Fitting a minibinder to leucine rich repeat containing 20

How do you hold on to a surface made largely of small hydrocarbon side chains? That was the problem posed by this site on leucine rich repeat containing 20 from cartilaginous fishes, where two helical stretches present alanine, valine and leucine alongside a few polar and charged groups. All the structures and binding outcomes here came from computation, and none was measured.

The target sequence was: MAADAARVARIVNEAVEEGSSSLDLGNCKLNIFPVALFKVMRNIKENIHYISLANNEMKSVTSEFISNFKQLRELNLEGNSLKQLPDAVMSLMHLTAINLARNKFSVFPEQLTEVKTLENINLEENQIVEVPVEKIRSLPSLKILNLKSNPLSTEALAMCHSDSQHHILTVTDQKAQ

The 78-residue binder began as: MEPLSDNQWDWIQLFLELLGHTPEQIDEIGFYAARAGAARTAEEAFRIAREGHARVIGDPESQRELDAFLEELARRPS

A model of the two together, with the target as the first chain:
């Protein structure tokens, strides 16, 4: 249950002292993003463009987290236990890449179809069945949507394969079992 | 030494969250520390924070981790 408190404090202190544009809190055993971090980082958070929270134990991302890091360009949330995204994600006007691989999504996080700056969406190794292909087609900057290793329906697979303007990766590299 | 600055309290709150304490426990420690807001030195203020933590939490391992963090915090500029 306890986060890696000393490691997190050290990483954050270095970021604050150096005025970093990135924050890597991967593998910190976090189950939430600490609320006190918004205060501790108040002087640099507007300059943060890259956050990794990869391989933690997070079940959610809050609207408060999103509203404090509006300048994000890349967000790595891979290897957590996320099932949904807050609607506040739609307000991230600079976000170009989001990594949500190895989470617990069973429904495509449709908030992402409203983030017109997205170029790369990684949803590999989730539990997604249906895909809003028409909304995905309307994303003007999207280059890659990785849906590999999801239990996509036959209809979803067919619709994804008919889209030639995006690199929608749907081939499942499932092991022979 | 000065009383705990807002920045020092923010760092203490962060560390308490990372140790897994509930918002209620953190608020109670903060309420205890605020009632001791007449502290004349940072040393006195840290002692009051330690006492609040010990009364609210009572776990020796958590207490040792907090003590180490408070010692490091005391070396930093405000």
């Amino acid at each position: 249950m306890a986060a890696d408190a000393a490691r997190v404090a050290r990483i954050v202190n270095e970021a604050v002292e150096e005025g970093s544009s990135s924050l890597d809190l991967g593998n910190c055993k976090l189950n939430i993003f600490p609320v006190a971090l918004f205060k501790v980082m108040r002087n640099i958070k507007e300059n943060i463009h890259y956050i990794s929270l990869a391989n933690n134990e997070m079940k959610s991302v809050t609207s408060e987290f999103i509203s404090n890091f509006k300048q994000l360009r890349e967000l790595n949330l891979e290897g957590n236990s996320l099932k949904q995204l807050p609607d506040a994600v739609m307000s991230l006007m600079h976000l170009t890449a989001i990594n949500l691989a190895r989470n617990k999504f069973s429904v495509f996080p449709e908030q992402l179809t409203e983030v017109k700056t997205l170029e790369n969406i990684n949803l590999e190794e989730n539990q997604i069945v249906e895909v809003p292909v028409e909304k995905i087609r309307s994303l003007p900057s999207l280059k890659i949507l990785n849906l590999k290793s999801n239990p996509l329906s036959t209809e979803a697979l067919a619709m994804c394969h008919s889209d030639s303007q995006h690199h929608i990766l749907t081939v499942t590299d499932q092991k022979a079992q | 030494m000065e009383p705990l600055s807002d920045n020092q309290w923010d760092w203490i709150q962060l560390f308490l969250e990372l140790l897994g304490h509930t918002p209620e426990q953190i608020d109670e420690i903060g309420f205890y520390a605020a009632r001791a807001g007449a502290a004349r030195t940072a040393e006195e203020a840290f002692r009051i924070a330690r006492e609040g933590h010990a009364r609210v939490i009572g776990d020796p391992e958590s207490q040792r981790e907090l003590d180490a963090f408070l010692e490091e915090l005391a070396r930093r500029p405000s």

Each mutant was compared with the parent sequence, the best design up to that point.

We begin with W11L+L14V, in the binder's first helix. W11 lay against target A9, V12, N13 and V40, and L14 against target P34, A36, L37 and V40. The pair was predicted to be unfavorable for binding. No reliable pose emerged, perhaps because two smaller side chains left the nonpolar surface underfilled.

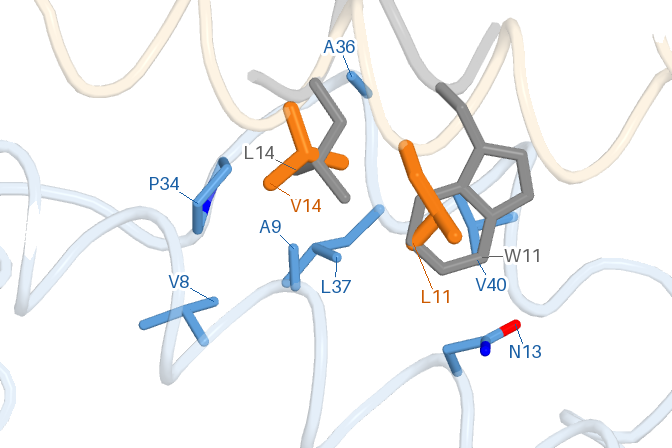
W11L+L14V near target A9, N13, P34, L37 and V40, with old side chains gray, new ones orange and target residues blue. In every panel, a dashed line is a polar contact in that particular model; a bond that most other predictions lack is treated as absent in the text.

Next came E17L+F69V. Binder E17 touched target P34 and V35 and hydrogen-bonded to the backbone of V35 and A36, while F69, in the fifth helix, grazed target A9. The predicted effect on binding was severely detrimental. The complex had no dependable arrangement. Leucine's side chain cannot accept hydrogen bonds, a plausible cause, though F69V may have contributed.

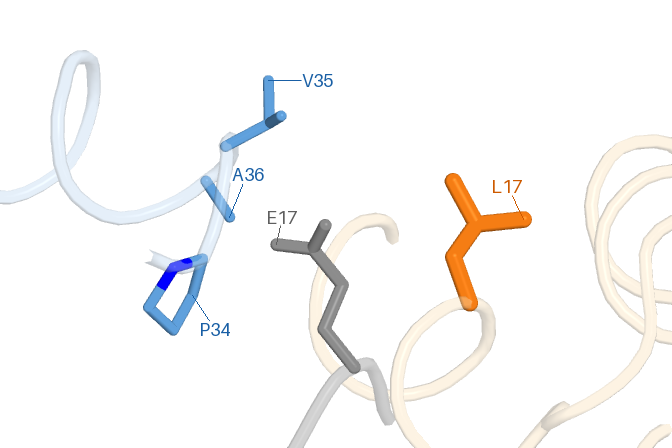
E17L, overlaid on the parent's pose, beside target P34, V35 and A36.

I26L+F31L altered the second and third helices, at positions without steady target contact. Once these changes were made, the modelled interaction was strengthened. L26 now touched target I32, while L31 made no lasting contact. Elsewhere, binder Q13 gained packing on target A36 and a hydrogen bond to K39, and binder F15 reached target A9. The binder may have settled more snugly, and both changes were carried forward.

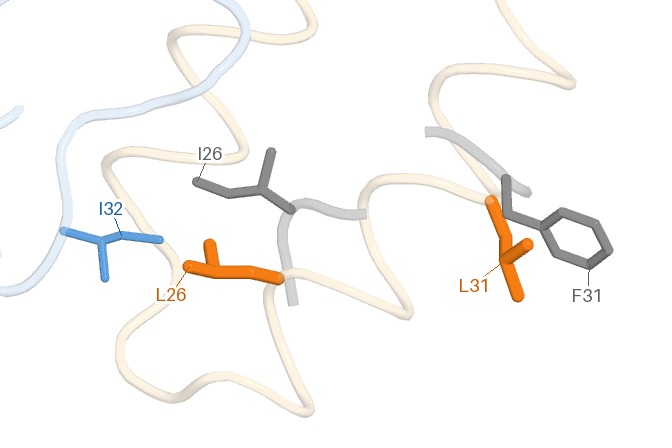
I26L+F31L with target I32, the old binder overlaid on the new pose.

A49V replaced a fourth-helix alanine that had no regular contact with the target. Given this change, predicted binding rose. The valine made none either, but binder R76 now packed against and hydrogen-bonded to target N13, while the Q13 hydrogen bond and the contacts of binder L26 and H21 disappeared. Extra bulk may have adjusted the binder's own packing. V49 joined the parent sequence.

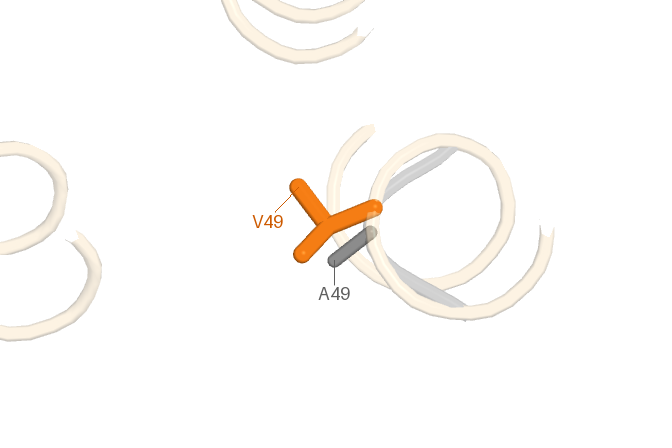
A49V, the old binder overlaid on the new pose, with no target residue near enough to show.

W11V+E17Y changed both the tryptophan covering target A9, V12, N13 and V40 and the glutamate bonded to the backbone of target V35 and A36. This combination was computed to be highly unfavorable for binding. It gave no convincing pose. Valine offers far less surface than an indole ring, and tyrosine lacks the carboxylate, so either could have been responsible.

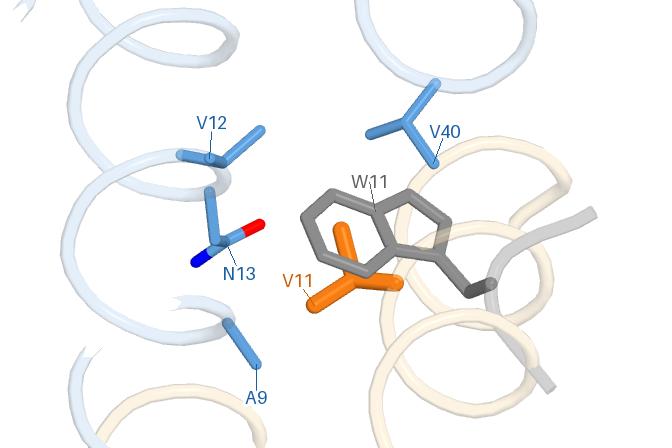
W11V beside target A9, V12, N13 and V40.

In D10E+P77M, the first-helix aspartate had rested on target K39 and formed a salt bridge with R42, while the loop proline had no stable contact. The computed effect on binding was strongly detrimental. E10 kept the bridge but lost K39, and M77 found no partner. Binder R76 stopped packing on target N13 and paired with the target's E17, which also lay near the like-charged binder E72. A longer acid or a looser tail could have shifted the fit.

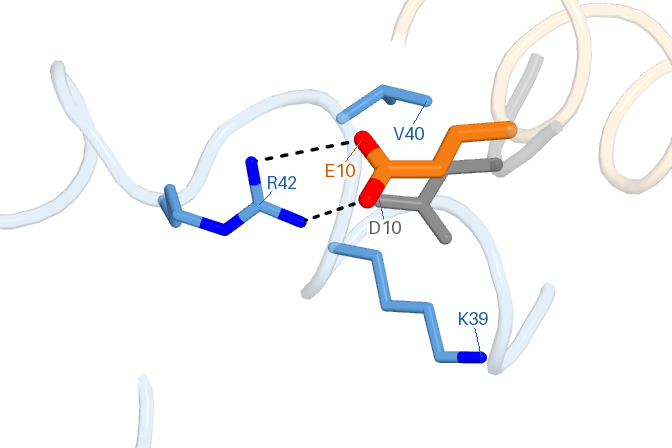
D10E beside target K39, V40 and R42.

Then came L18E+F69D. Binder L18 nestled against target A5, V8 and P34, and F69 against target A9. With these changes made, the predicted interaction was badly undermined. No trustworthy pose remained, probably because burying carboxylates against hydrocarbon strips away their water without compensation.

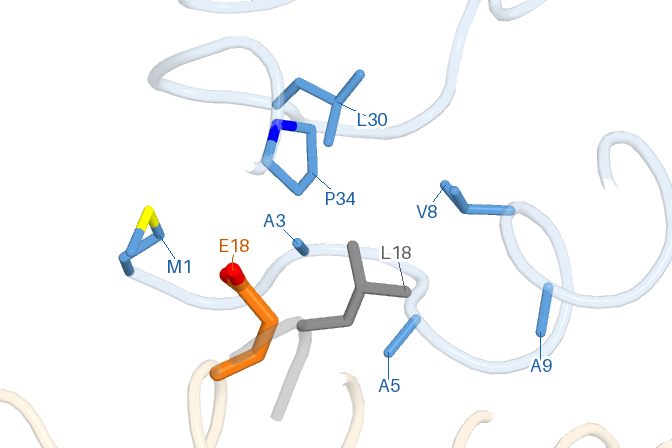
L18E with target residues including A5, V8 and P34.

F15M exchanged a first-helix ring that lay across target A5 and A9. Modelled binding dropped. Methionine retained only A9, and despite new contacts from binder L18 and H21, binder L14 lost target V40 and R76 lost its packing on target N13. A flat ring seemed to cover these small alanines better than a flexible chain.

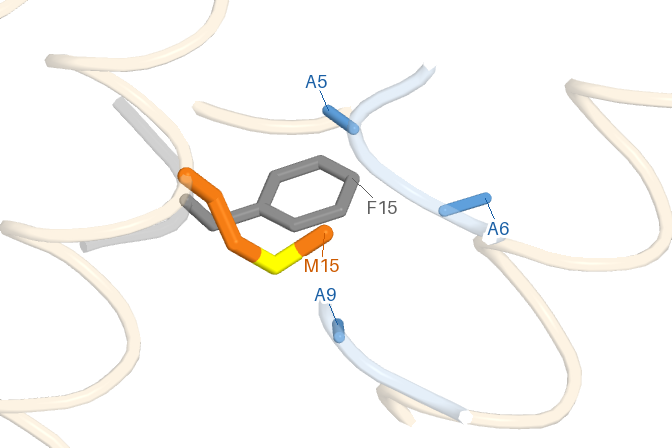
F15M beside target A5, A6 and A9.

L14D changed only the leucine seated among target P34, A36, L37 and V40. It was predicted to be very unfavorable for binding. The mutant had no credible pose, suggesting that this nonpolar patch could not accommodate a short, charged side chain.

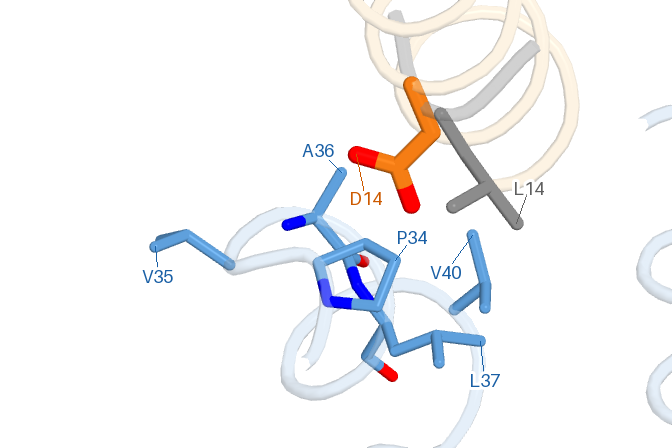
L14D, overlaid on the parent's pose, near target P34, A36, L37 and V40.

R76H replaced the loop arginine that leaned on and hydrogen-bonded to target N13. Its expected effect on binding was detrimental. Histidine held no steady contact, and gains by binder L18 and H21 near the target's N terminus did not compensate. It probably lacked arginine's reach.

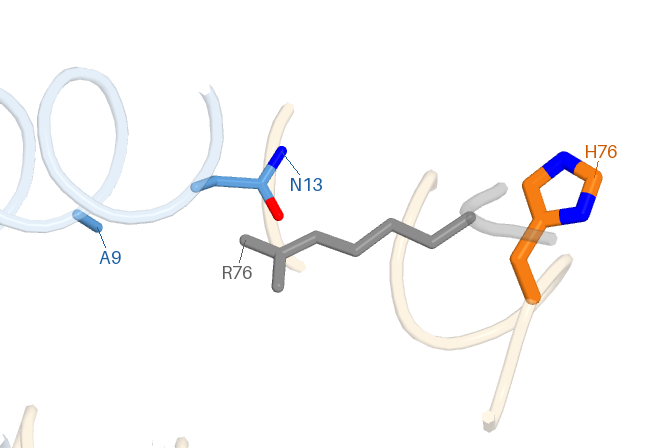
R76H beside target A9 and N13.

A36S concerned the binder's own A36, a third-helix residue with no persistent target contact. Once it was made, the computed interaction was greatly strengthened. Serine made no steady contact either, so the contacts did not explain the result. The change was kept in the parent sequence.

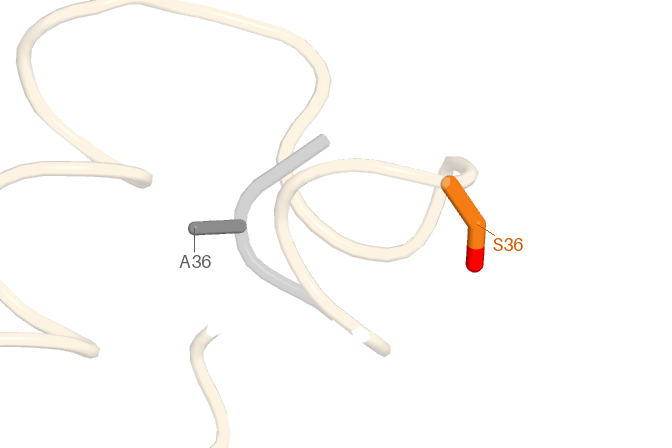
Binder A36S, the old binder overlaid on the new pose, with no target residue within view.

W11V+R76Y changed two residues that shared target N13, the tryptophan also covering A9, V12 and V40. Predicted binding fell steeply. V11 kept N13 and V40 but lost A9 and V12, and Y76 had no lasting contact. Binder E72 gained a salt bridge to target R10, but binder E17 lost P34 and both backbone hydrogen bonds. Together, the changes apparently unseated part of the first helix.

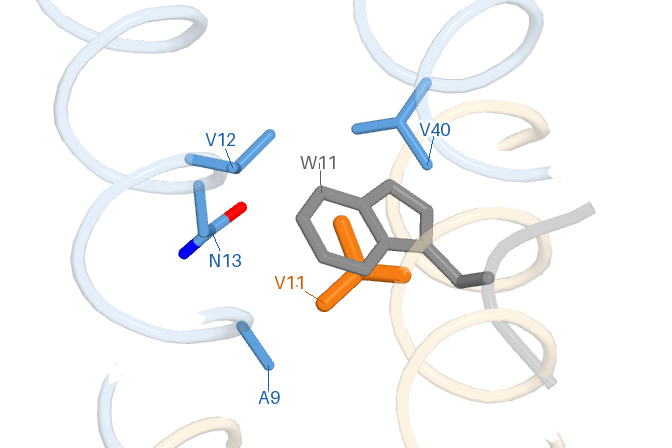
W11V with target A9, V12, N13 and V40.

L18I swapped in an isomer of the leucine that touched target A5, V8 and P34 and shared a backbone-to-backbone hydrogen bond with A3. It was modelled as unfavorable for binding. Isoleucine kept A5 and V8 but lost P34 and the hydrogen bond. Branching nearer the backbone probably spoiled the fit, so shape seemed to matter as well as hydrophobicity.

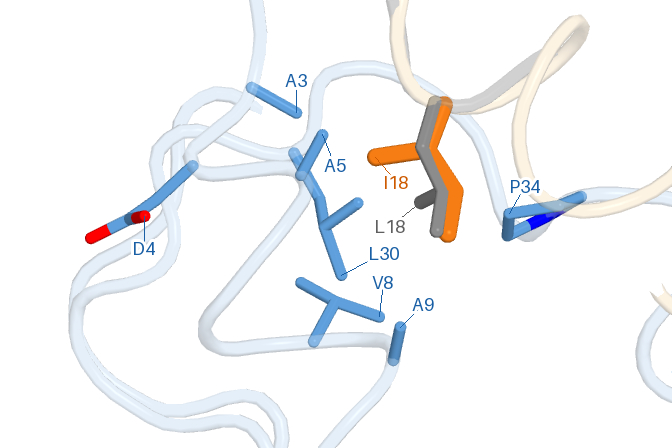
L18I among target residues including A3, A5, V8 and P34.

L18K+L19K changed that same leucine and its neighbor, which rested on target A5. The predicted effect on binding was heavily detrimental. No pose could be assigned with confidence. As with glutamate at 18, charge was probably ill suited to this nonpolar surface, though neither charged change was tried alone.

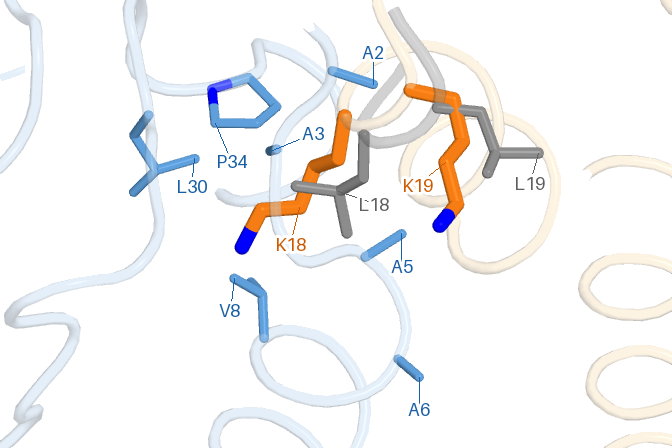
L18K+L19K, overlaid on the parent's pose, near target A3, A5, V8 and P34.

W9Y altered a first-helix tryptophan without consistent target contact. The modelled interaction was preserved at about the parent's level. Tyrosine likewise stayed clear of the target, which probably explains the tolerance, although binder E17 lost its packing on target P34. The change was not kept.

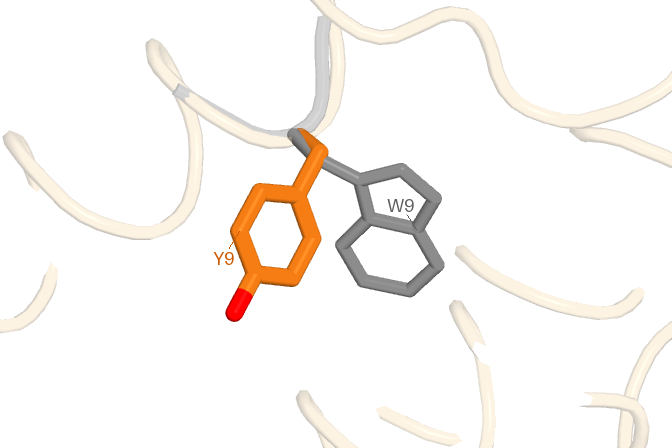
W9Y, with no target residue close enough to draw.

The best design therefore carried I26L+F31L+A36S+A49V. It had a confidently modelled interface and was predicted to bind far better than the starting design.

Its sequence was: MEPLSDNQWDWIQLFLELLGHTPEQLDEIGLYAARSGAARTAEEAFRIVREGHARVIGDPESQRELDAFLEELARRPS

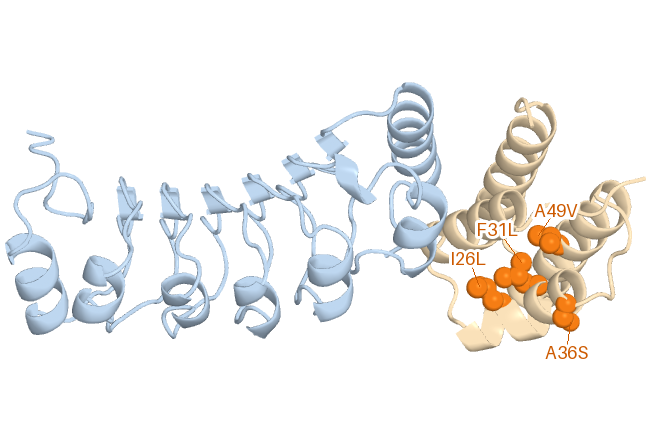
The final complex, with the target pale blue, the binder pale orange and side chains that differ from the start as orange spheres.

So what did this target want? The predictions favored a first helix with a large, nonpolar face: tryptophan at 11 over target A9, V12, N13 and V40, leucine at 14 among P34, A36, L37 and V40, phenylalanine at 15 over A5, A6 and A9, and leucine at 18 against A5, V8 and P34. Binder L19 and F69 extended that cover. Around it, they favored binder D10 paired with target R42, binder E17 accepting backbone hydrogen bonds from target V35 and A36, and the long R76 reaching target N13. The evidence was most direct for 14, 15, 18 and 76, which were changed singly.

The predictions argued against putting charge on the nonpolar face, shrinking its side chains, or assuming that a similar residue would fit as well. All four retained changes lay outside the first helix, so the models favored leaving that face intact and tuning the structure that supports it.